User: The target is PqqA binding protein, with this sequence: MAQQDIYQLRRGWRLQWEAIQGCHVILYPEGMVKLSTTAGAILEQVDGRQSVADIIATLQRRYPGAETLTDDVVQFIEEARSNGWLTVKEVHCG

The starting antibody Fv, with its heavy chain (HC) and light chain (LC) each numbered sequentially, is: VH: EVQLQESGPGLVKPSQSLSLTCTVTGYSGTLLYYWNWLRQLPGNKLEWMGYILFDGNTLYNPSLKRRISITRDTSKNQFFLQLNSVTTEDTATYYCARGWIFSIGTFLYWGQGTSVTVSS VL: DIQMTQTTSSLSASLGDRVTISCRASQDVRNLLNWYQQKPDGTVKLLIYYASKLQSGVPSRFSGSGSGTDYSLTISNLDQDDIATYFCQQLFNDPVTFGGGTKLEIK

Folding the sequences together gives this model.
């Protein structure tokens, strides 16, 4: 996974704030995933426009004491991709 | 691989405090994970006790009536349980567990468990 | 708190059998339900998450099903390694809660 890559949620899946749960959830056809506050914060940045590097930079400003932040975001994106939550956005390169 | 190991005294007297340590190896200090304490009471009664995030935010089971404190030492990759004013009803096997990266209520990695008896 | 009920506390079966363990929630948990295996030595591992999704490294003879308030874990082709106690767990509301467990023995 390259930090210049851009990711988006799998088609048909969406991030939603659940007021009753007090957290973000991912909605998918068979059910939902309840997210931690931090996982929700990462997924809010996954918009199909920001690179992984952009997301890390944004979260570093928000969590300045988090020494392992880069590694954690990279691992989150990798695991989310391998579990089918995220897809790499197509990039037109010549 | 991630491994968790509980340690602490196996015997505590009533009205004292129970203190346990969970040591994490194989992967250090993650922003995304919640570090949980659970216990198994007699009769296979599994109970989630609470968690701590890397930033110090905690959530506790209301059933523990504010007797519980969970803390973390990020420099040692450890987190701690303190349960105050224990009674014989706190006799259990205690587990530490790491939450799964996508969900705060899914316990992917568990320690081996440590038995604690509360007795005079 | 959401109460999780496993009415069968103990179950005996033979090698090669297919067994089903039931779990009922006191309210709809919208498939936010996990299954765990606790071996006799106390070791605990996640088997099924979100009602039906198989955790990595878990044999495919384990499966989960159900919705709403009623959920099941099925173990096909029962193996000696499957001797354990099985717990369901809801994660829909805090605090997360567990069923009372179903102990599986080989006769």
């Amino acid at each position: 996974m390259a930090q210049q890559d851009i990711y988006q949620l799998r088609r048909g899946w969406r991030l939603q704030w659940e007021a009753i749960q007090g957290c973000h959830v991912i909605l998918y056809p068979e059910g939902m995933v309840k997210l931690s506050t931090t996982a929700g914060a990462i997924l809010e940045q996954v918009d199909g426009r920001q690179s992984v590097a952009d997301i890390i930079a944004t979260l570093q400003r928000r969590y300045p004491g988090a020494e392992t932040l880069t590694d954690d975001v990279v691992q989150f994106i990798e695991e989310a991709r391998s579990n089918g939550w995220l897809t790499v956005k197509e990039v037109h390169c010549g | 691989e991630v491994q968790l190991q509980e340690s602490g005294p196996g015997l505590v007297k009533p009205s004292q405090s129970l203190s346990l340590t969970c040591t994490v190896t194989g992967y250090s200090g993650t922003l995304l994970y919640y570090w949980n304490w659970l216990r198994q009471l007699p009769g296979n009664k599994l109970e989630w006790m609470g968690y701590i995030l890397f930033d110090g935010n905690t959530l506790y089971n209301p059933s523990l009536k504010r007797r519980i404190s969970i803390t973390r030492d990020t420099s040692k990759n450890q987190f701690f349980l303190q349960l105050n004013s224990v009674t014989t009803e706190d006799t259990a096997t205690y587990y530490c567990a790491r939450g799964w990266i996508f969900s705060i209520g899914t316990f992917l990695y568990w320690g081996q468990g440590t038995s604690v008896t509360v007795s005079s | 708190d959401i109460q999780m009920t496993q009415t069968t506390s103990s179950l005996s079966a033979s090698l090669g059998d297919r067994v089903t363990i039931s779990c009922r929630a006191s309210q709809d948990v919208r498939n936010l339900l996990n299954w765990y295996q606790q071996k006799p030595d106390g070791t605990v591992k996640l088997l099924i998450y979100y009602a039906s999704k198989l955790q990595s490294g878990v044999p495919s003879r384990f499966s989960g099903s159900g919705s709403g308030t009623d959920y099941s874990l099925t173990i096909s082709n029962l193996d000696q390694d499957d001797i354990a106690t099985y717990f369901c767990q809801q994660l829909f509301n805090d605090p997360v809660t567990f069923g009372g467990g179903t102990k599986l023995e080989i006769k």

Model: All structures and binding effects discussed here are predicted, not measured.

User: What does HC L31M do as a first step?

Model: The prediction is essentially unchanged, so the starting design stays. HC L31 lies against target A66 and hydrogen-bonds through its backbone to target D72. Methionine is similarly sized and hydrophobic, but its placement is too uncertain to describe.

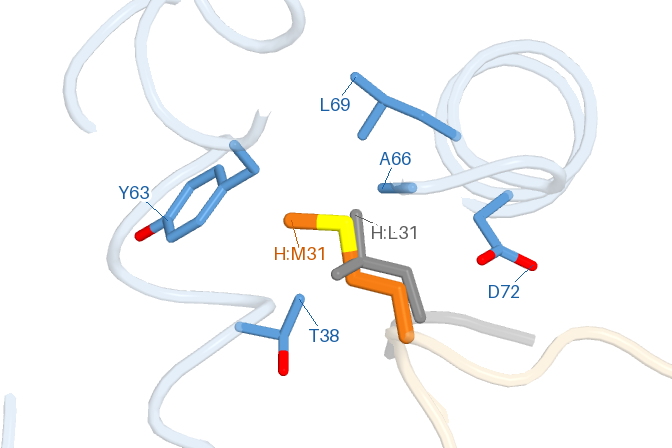
HC L31M near target A66 and D72, with the old side chain gray, the new one orange and target residues blue. Each close-up shows one of several predicted models, with close polar atoms joined by dashes; the text counts only contacts that most of the models share.

User: What about LC L91D?

Model: It comes out behind in the prediction. LC L91, in the third binding loop, only grazes target K34. An aspartate might seem a natural partner for that lysine, but no reliable pose emerges to support a pairing.

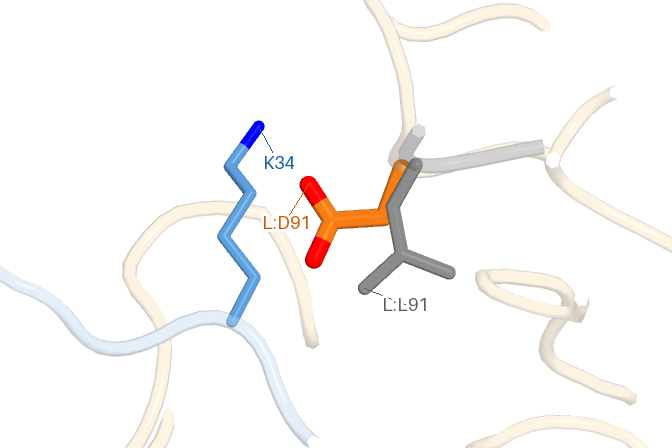
LC L91D beside target K34.

User: And LC N31R?

Model: The modelled interaction gets weaker. LC N31, in the first loop, hydrogen-bonds to the backbone of target E30. The longer arginine may be unable to keep that bond, though its position is unresolved.

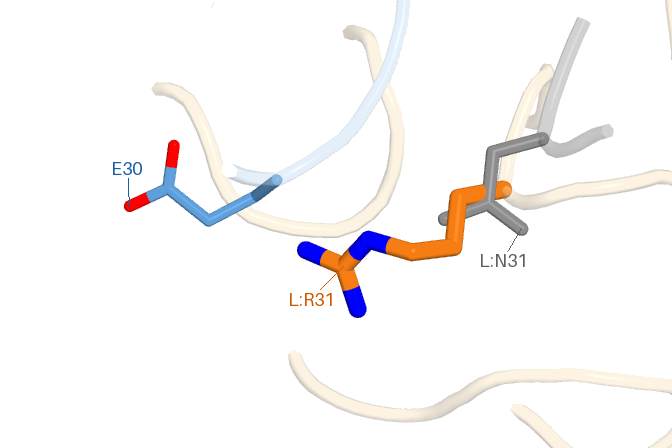
LC N31R with target E30.

User: How does HC F102L fare?

Model: It comes out about level in the prediction and is not kept. HC F102, in the third loop, rests against target F76, E79, A80 and W85. Leucine retains all but E79, so a smaller hydrophobic side chain seems sufficient in this pose.

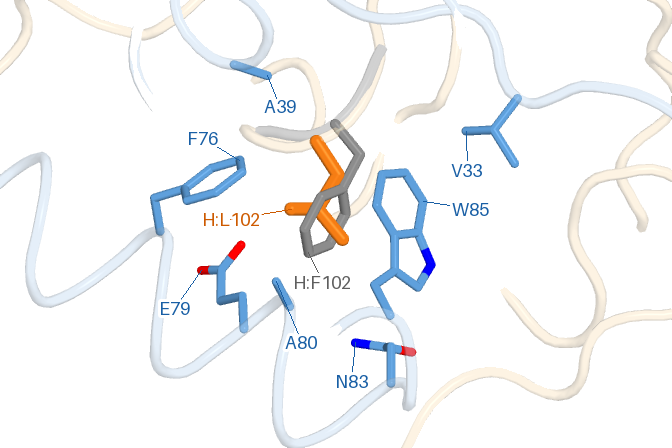
HC F102L among target F76, E79, A80 and W85.

User: What happens with HC S103N, next door?

Model: The modelled interaction gets much stronger, making this the best design so far. Serine and asparagine both merely brush target K34, so local contacts don't explain the gain. The whole pose shifts, however. HC L31 reaches target I42, HC L53 meets target S36, and HC F54 meets target G65. Meanwhile, HC L32 leaves target T38, HC Y34 leaves target S36, and HC I101 leaves target F76.

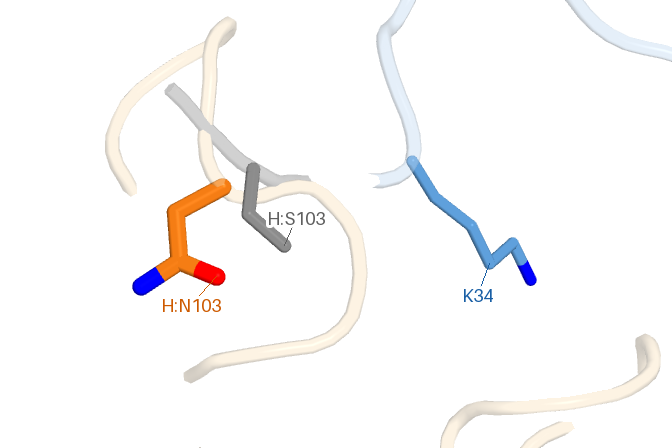
HC S103N next to target K34.

User: With HC S103N in place, what does HC I101A do?

Model: This is expected to be a weaker binder. HC I101 now makes backbone hydrogen bonds with target S36 and lies against target T38 and A39 in the adjoining helix. Alanine keeps the backbone-to-backbone bond but loses the helix contacts, and neighbouring contacts rearrange. The isoleucine's hydrophobic bulk probably helps seat the loop.

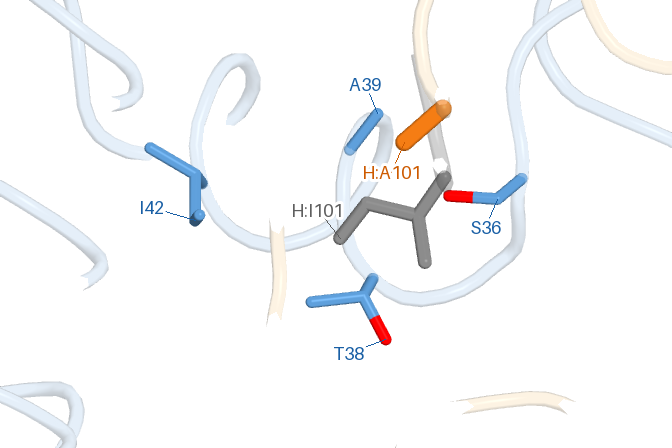
HC I101A with target S36, T38 and A39.

User: How does LC L91D do on this background?

Model: It falls far behind in the prediction. Here the backbone of LC L91 hydrogen-bonds to target K34, while the variant cannot be placed reliably. Both results suggest that charge is poorly tolerated at this position, despite the nearby lysine.

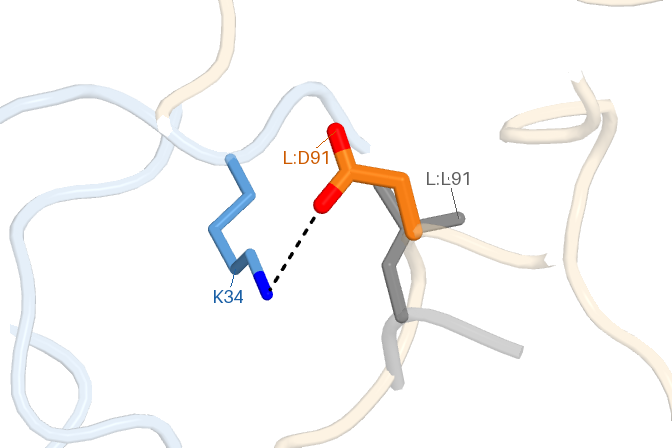
LC L91D and target K34.

User: What about HC L32I?

Model: The modelled interaction becomes much weaker. HC L32, in the first loop, sits against target D72 and Q75 on a helix. Isoleucine is the same size but branches closer to the backbone, which may spoil the fit. Without a dependable pose, that remains a guess.

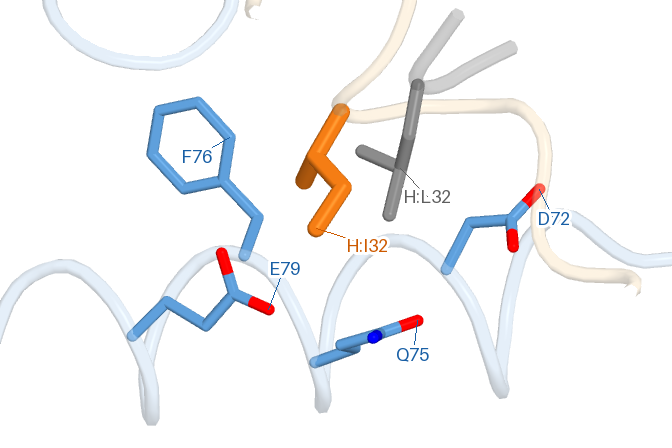
HC L32I near target D72, Q75 and F76.

User: And HC I101R?

Model: A much weaker binder is expected. The isoleucine's backbone bonds to target S36 and contacts with target T38 and A39 give way to an uncertain arrangement. Together with the alanine result, this suggests a snug site needing a medium-sized hydrophobic side chain.

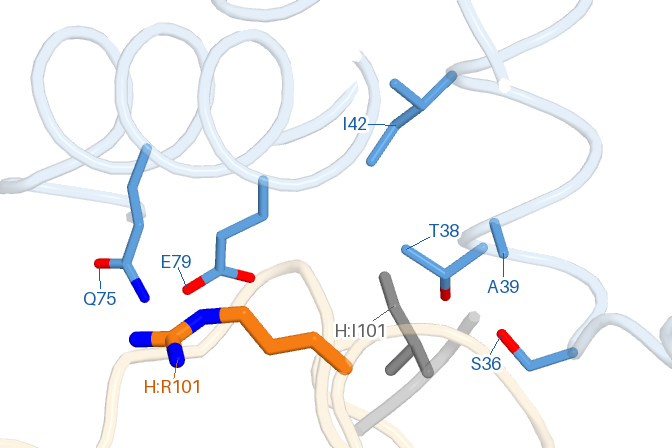
HC I101R laid onto the earlier design's pose, near target S36, T38 and A39.

User: What does HC T30E change?

Model: It comes out behind in the prediction. HC T30 hydrogen-bonds to target D72, whereas glutamate only skims target E67, T68 and D72. Losing that bond and bringing a negative charge near acidic residues probably both hurt. New contacts from HC L31 to target D72 and LC F92 to target Q21 don't compensate.

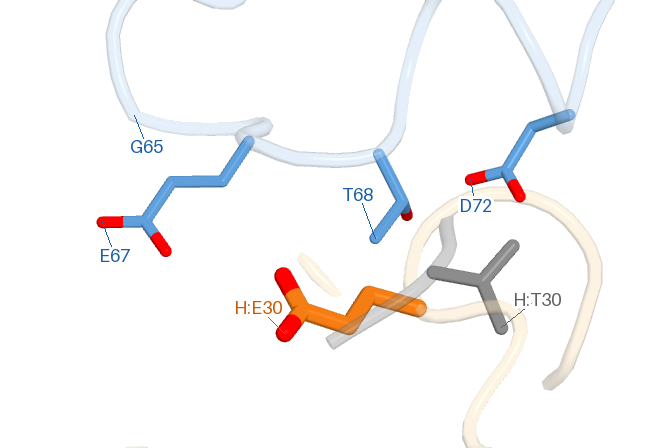
HC T30E near target E67, T68 and D72.

User: What about HC T30A at the same position?

Model: The modelled interaction weakens sharply. Alanine makes backbone hydrogen bonds to target T68 and D72, but has no hydroxyl, and HC F54 loses contact with target G65. Since both replacements fall behind, the threonine's own bond to target D72 probably matters.

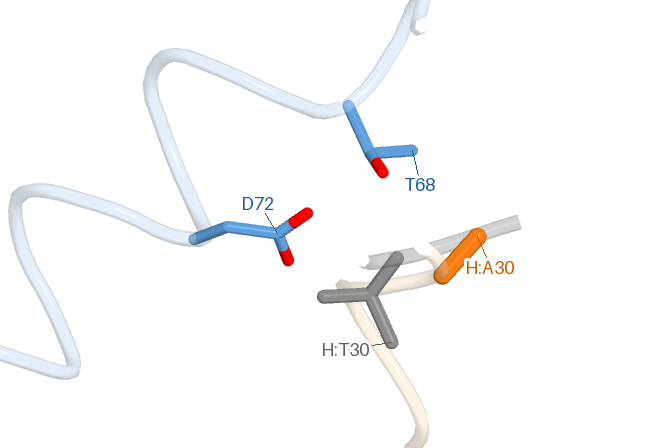
HC T30A with target T68 and D72.

User: How does LC F92A turn out?

Model: It lands far behind in the prediction. The ring of LC F92, in the third loop, lies against target Q21. Alanine offers a backbone hydrogen bond to that residue instead, which apparently cannot make up for the surface the ring covers.

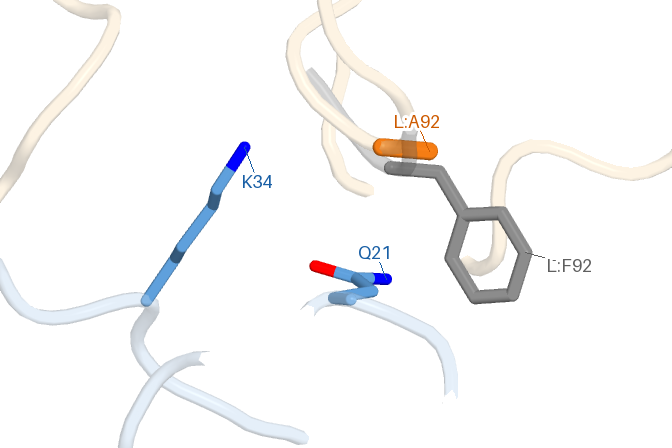
LC F92A with target Q21 and K34.

User: And HC I104D?

Model: This is expected to be a far weaker binder. HC I104 bonds backbone to backbone with target K34 and lies along target K34, L35 and S36. The variant has no trustworthy pose, but burying a charge against this stretch would plausibly be costly.

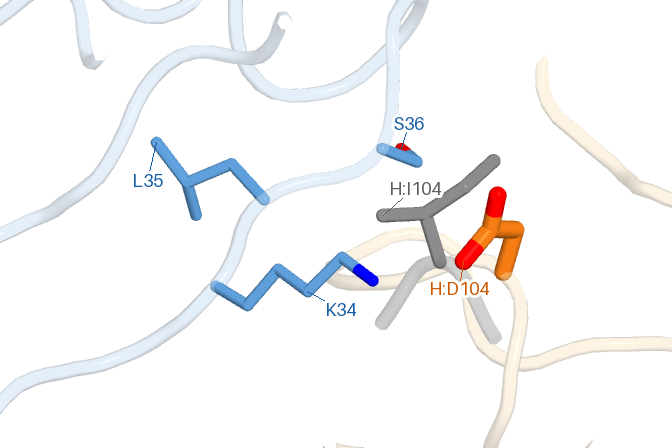
HC I104D alongside target K34, L35 and S36.

User: What does the larger side chain of HC L31F do?

Model: The modelled interaction gets much weaker. HC L31 nestles among target I42, Y63 and L69, with a backbone bond to target D72. Phenylalanine keeps these and also reaches target T38 and A66, but HC L53 loses target S36 and HC F54 loses target G65. The ring may be nudging the second HC loop out of place.

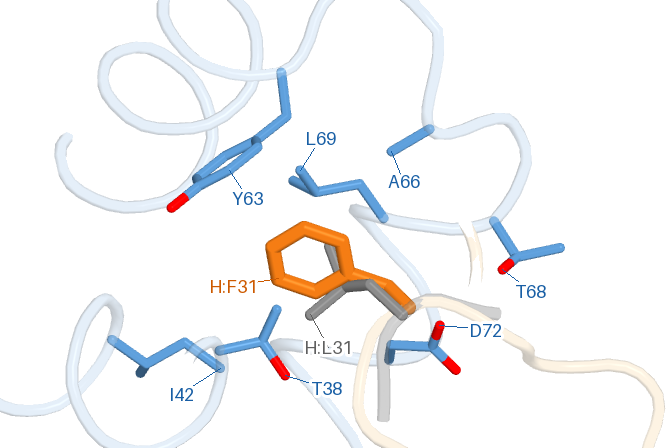
HC L31F among target T38, I42, Y63, L69 and D72.

User: What about HC F102W?

Model: It comes out well behind in the prediction. In the shifted pose, HC F102 occupies a hydrophobic pocket formed by target L35, A39, I42, L43, F76 and W85. Tryptophan cannot be positioned with confidence and may simply be too large. The smaller leucine is tolerated, though that comparison uses the starting pose.

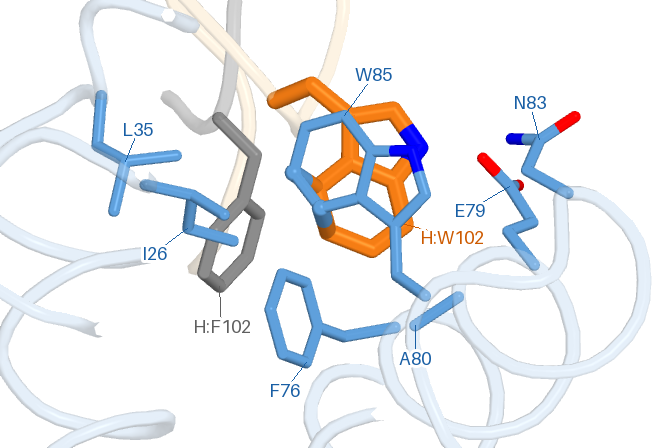
HC F102W near target L35, F76 and W85.

User: And LC N93L?

Model: This one comes out ahead in the prediction and becomes the best design so far. LC N93 hydrogen-bonds to target Q21. Leucine gives up that bond to lie against target I20 and Q21, while LC F92 gains a backbone bond to target Q21. Covering the hydrophobic isoleucine probably contributes to the gain.

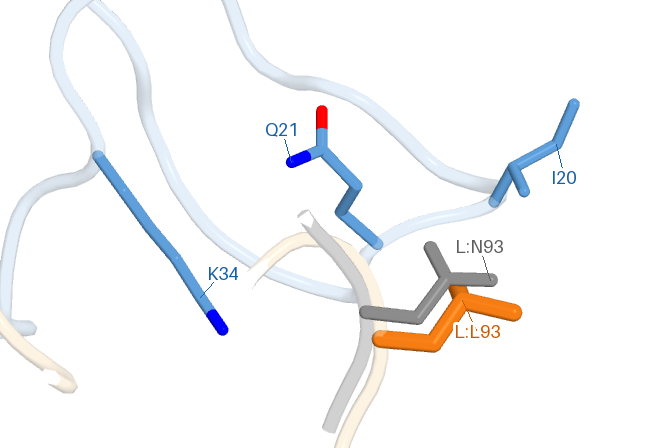
LC N93L with target I20 and Q21.

User: With LC N93L included, how does HC L31F fare?

Model: It is again expected to be a much weaker binder. Here HC L31 touches target L69 and bonds through its backbone to target D72. Phenylalanine adds target T38, I42 and Y63, but HC F54 loses target G65, HC D55 loses target Y63, and LC Y50 loses its bond to target K34. Despite some new contacts elsewhere, the ring again seems to disturb its neighbours.

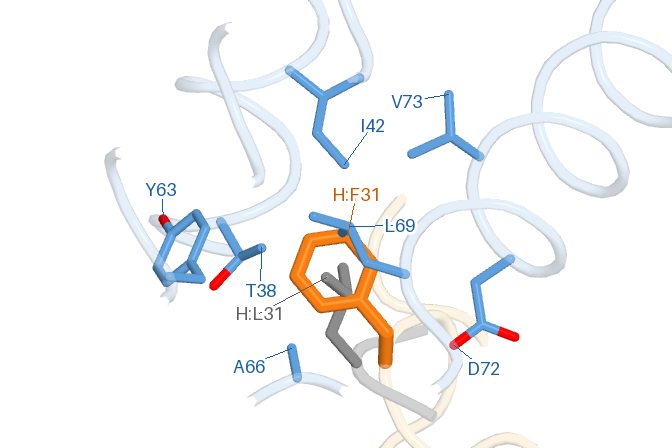
HC L31F with target T38, I42, Y63, L69 and D72.

User: Which design is best overall?

Model: The one carrying HC S103N + LC N93L. It comes out far ahead of the start in the prediction, with moderate confidence in its interface. Its sequence is: VH: EVQLQESGPGLVKPSQSLSLTCTVTGYSGTLLYYWNWLRQLPGNKLEWMGYILFDGNTLYNPSLKRRISITRDTSKNQFFLQLNSVTTEDTATYYCARGWIFNIGTFLYWGQGTSVTVSS VL: DIQMTQTTSSLSASLGDRVTISCRASQDVRNLLNWYQQKPDGTVKLLIYYASKLQSGVPSRFSGSGSGTDYSLTISNLDQDDIATYFCQQLFLDPVTFGGGTKLEIK

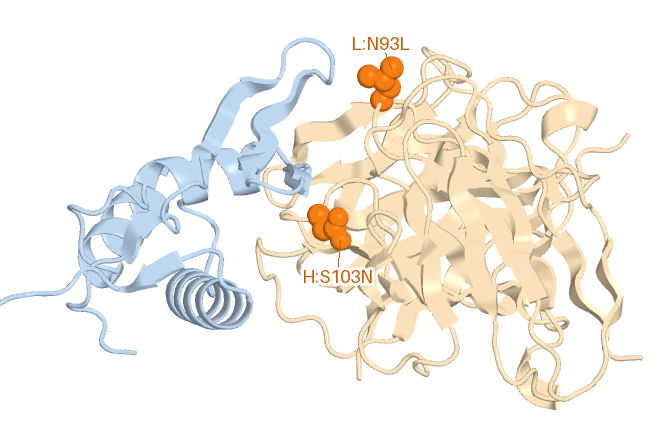
The final complex, with the target pale blue, the binder pale orange and side chains that differ from the start as orange spheres.

User: What does this target want from a binder?

Model: The predictions favor a third HC loop that bonds to the backbone of target K34 and S36, with hydrophobic side chains fitted around it. That means isoleucine at HC 101 and 104, and phenylalanine at HC 102 in the pocket lined by target L35, I42, F76 and W85. Asparagine is preferred to serine at HC 103, for reasons that remain unclear.

Around target L69, D72 and Q75, they favor a hydrogen-bonding threonine at HC 30 and leucines at HC 31 and 32. On the LC, they favor leucine at 91, and phenylalanine at 92 and leucine at 93 to cover target I20 and Q21. LC D94 keeps a salt bridge with target K34, though no step tests its value.

The predictions argue against extra bulk at HC 31 or 102, earlier branching at HC 32, and trimming HC 30, HC 101 or LC 92 to alanine. Every charged replacement tried falls behind, even aspartates beside target K34, and extra contacts are no help if the surrounding fit suffers.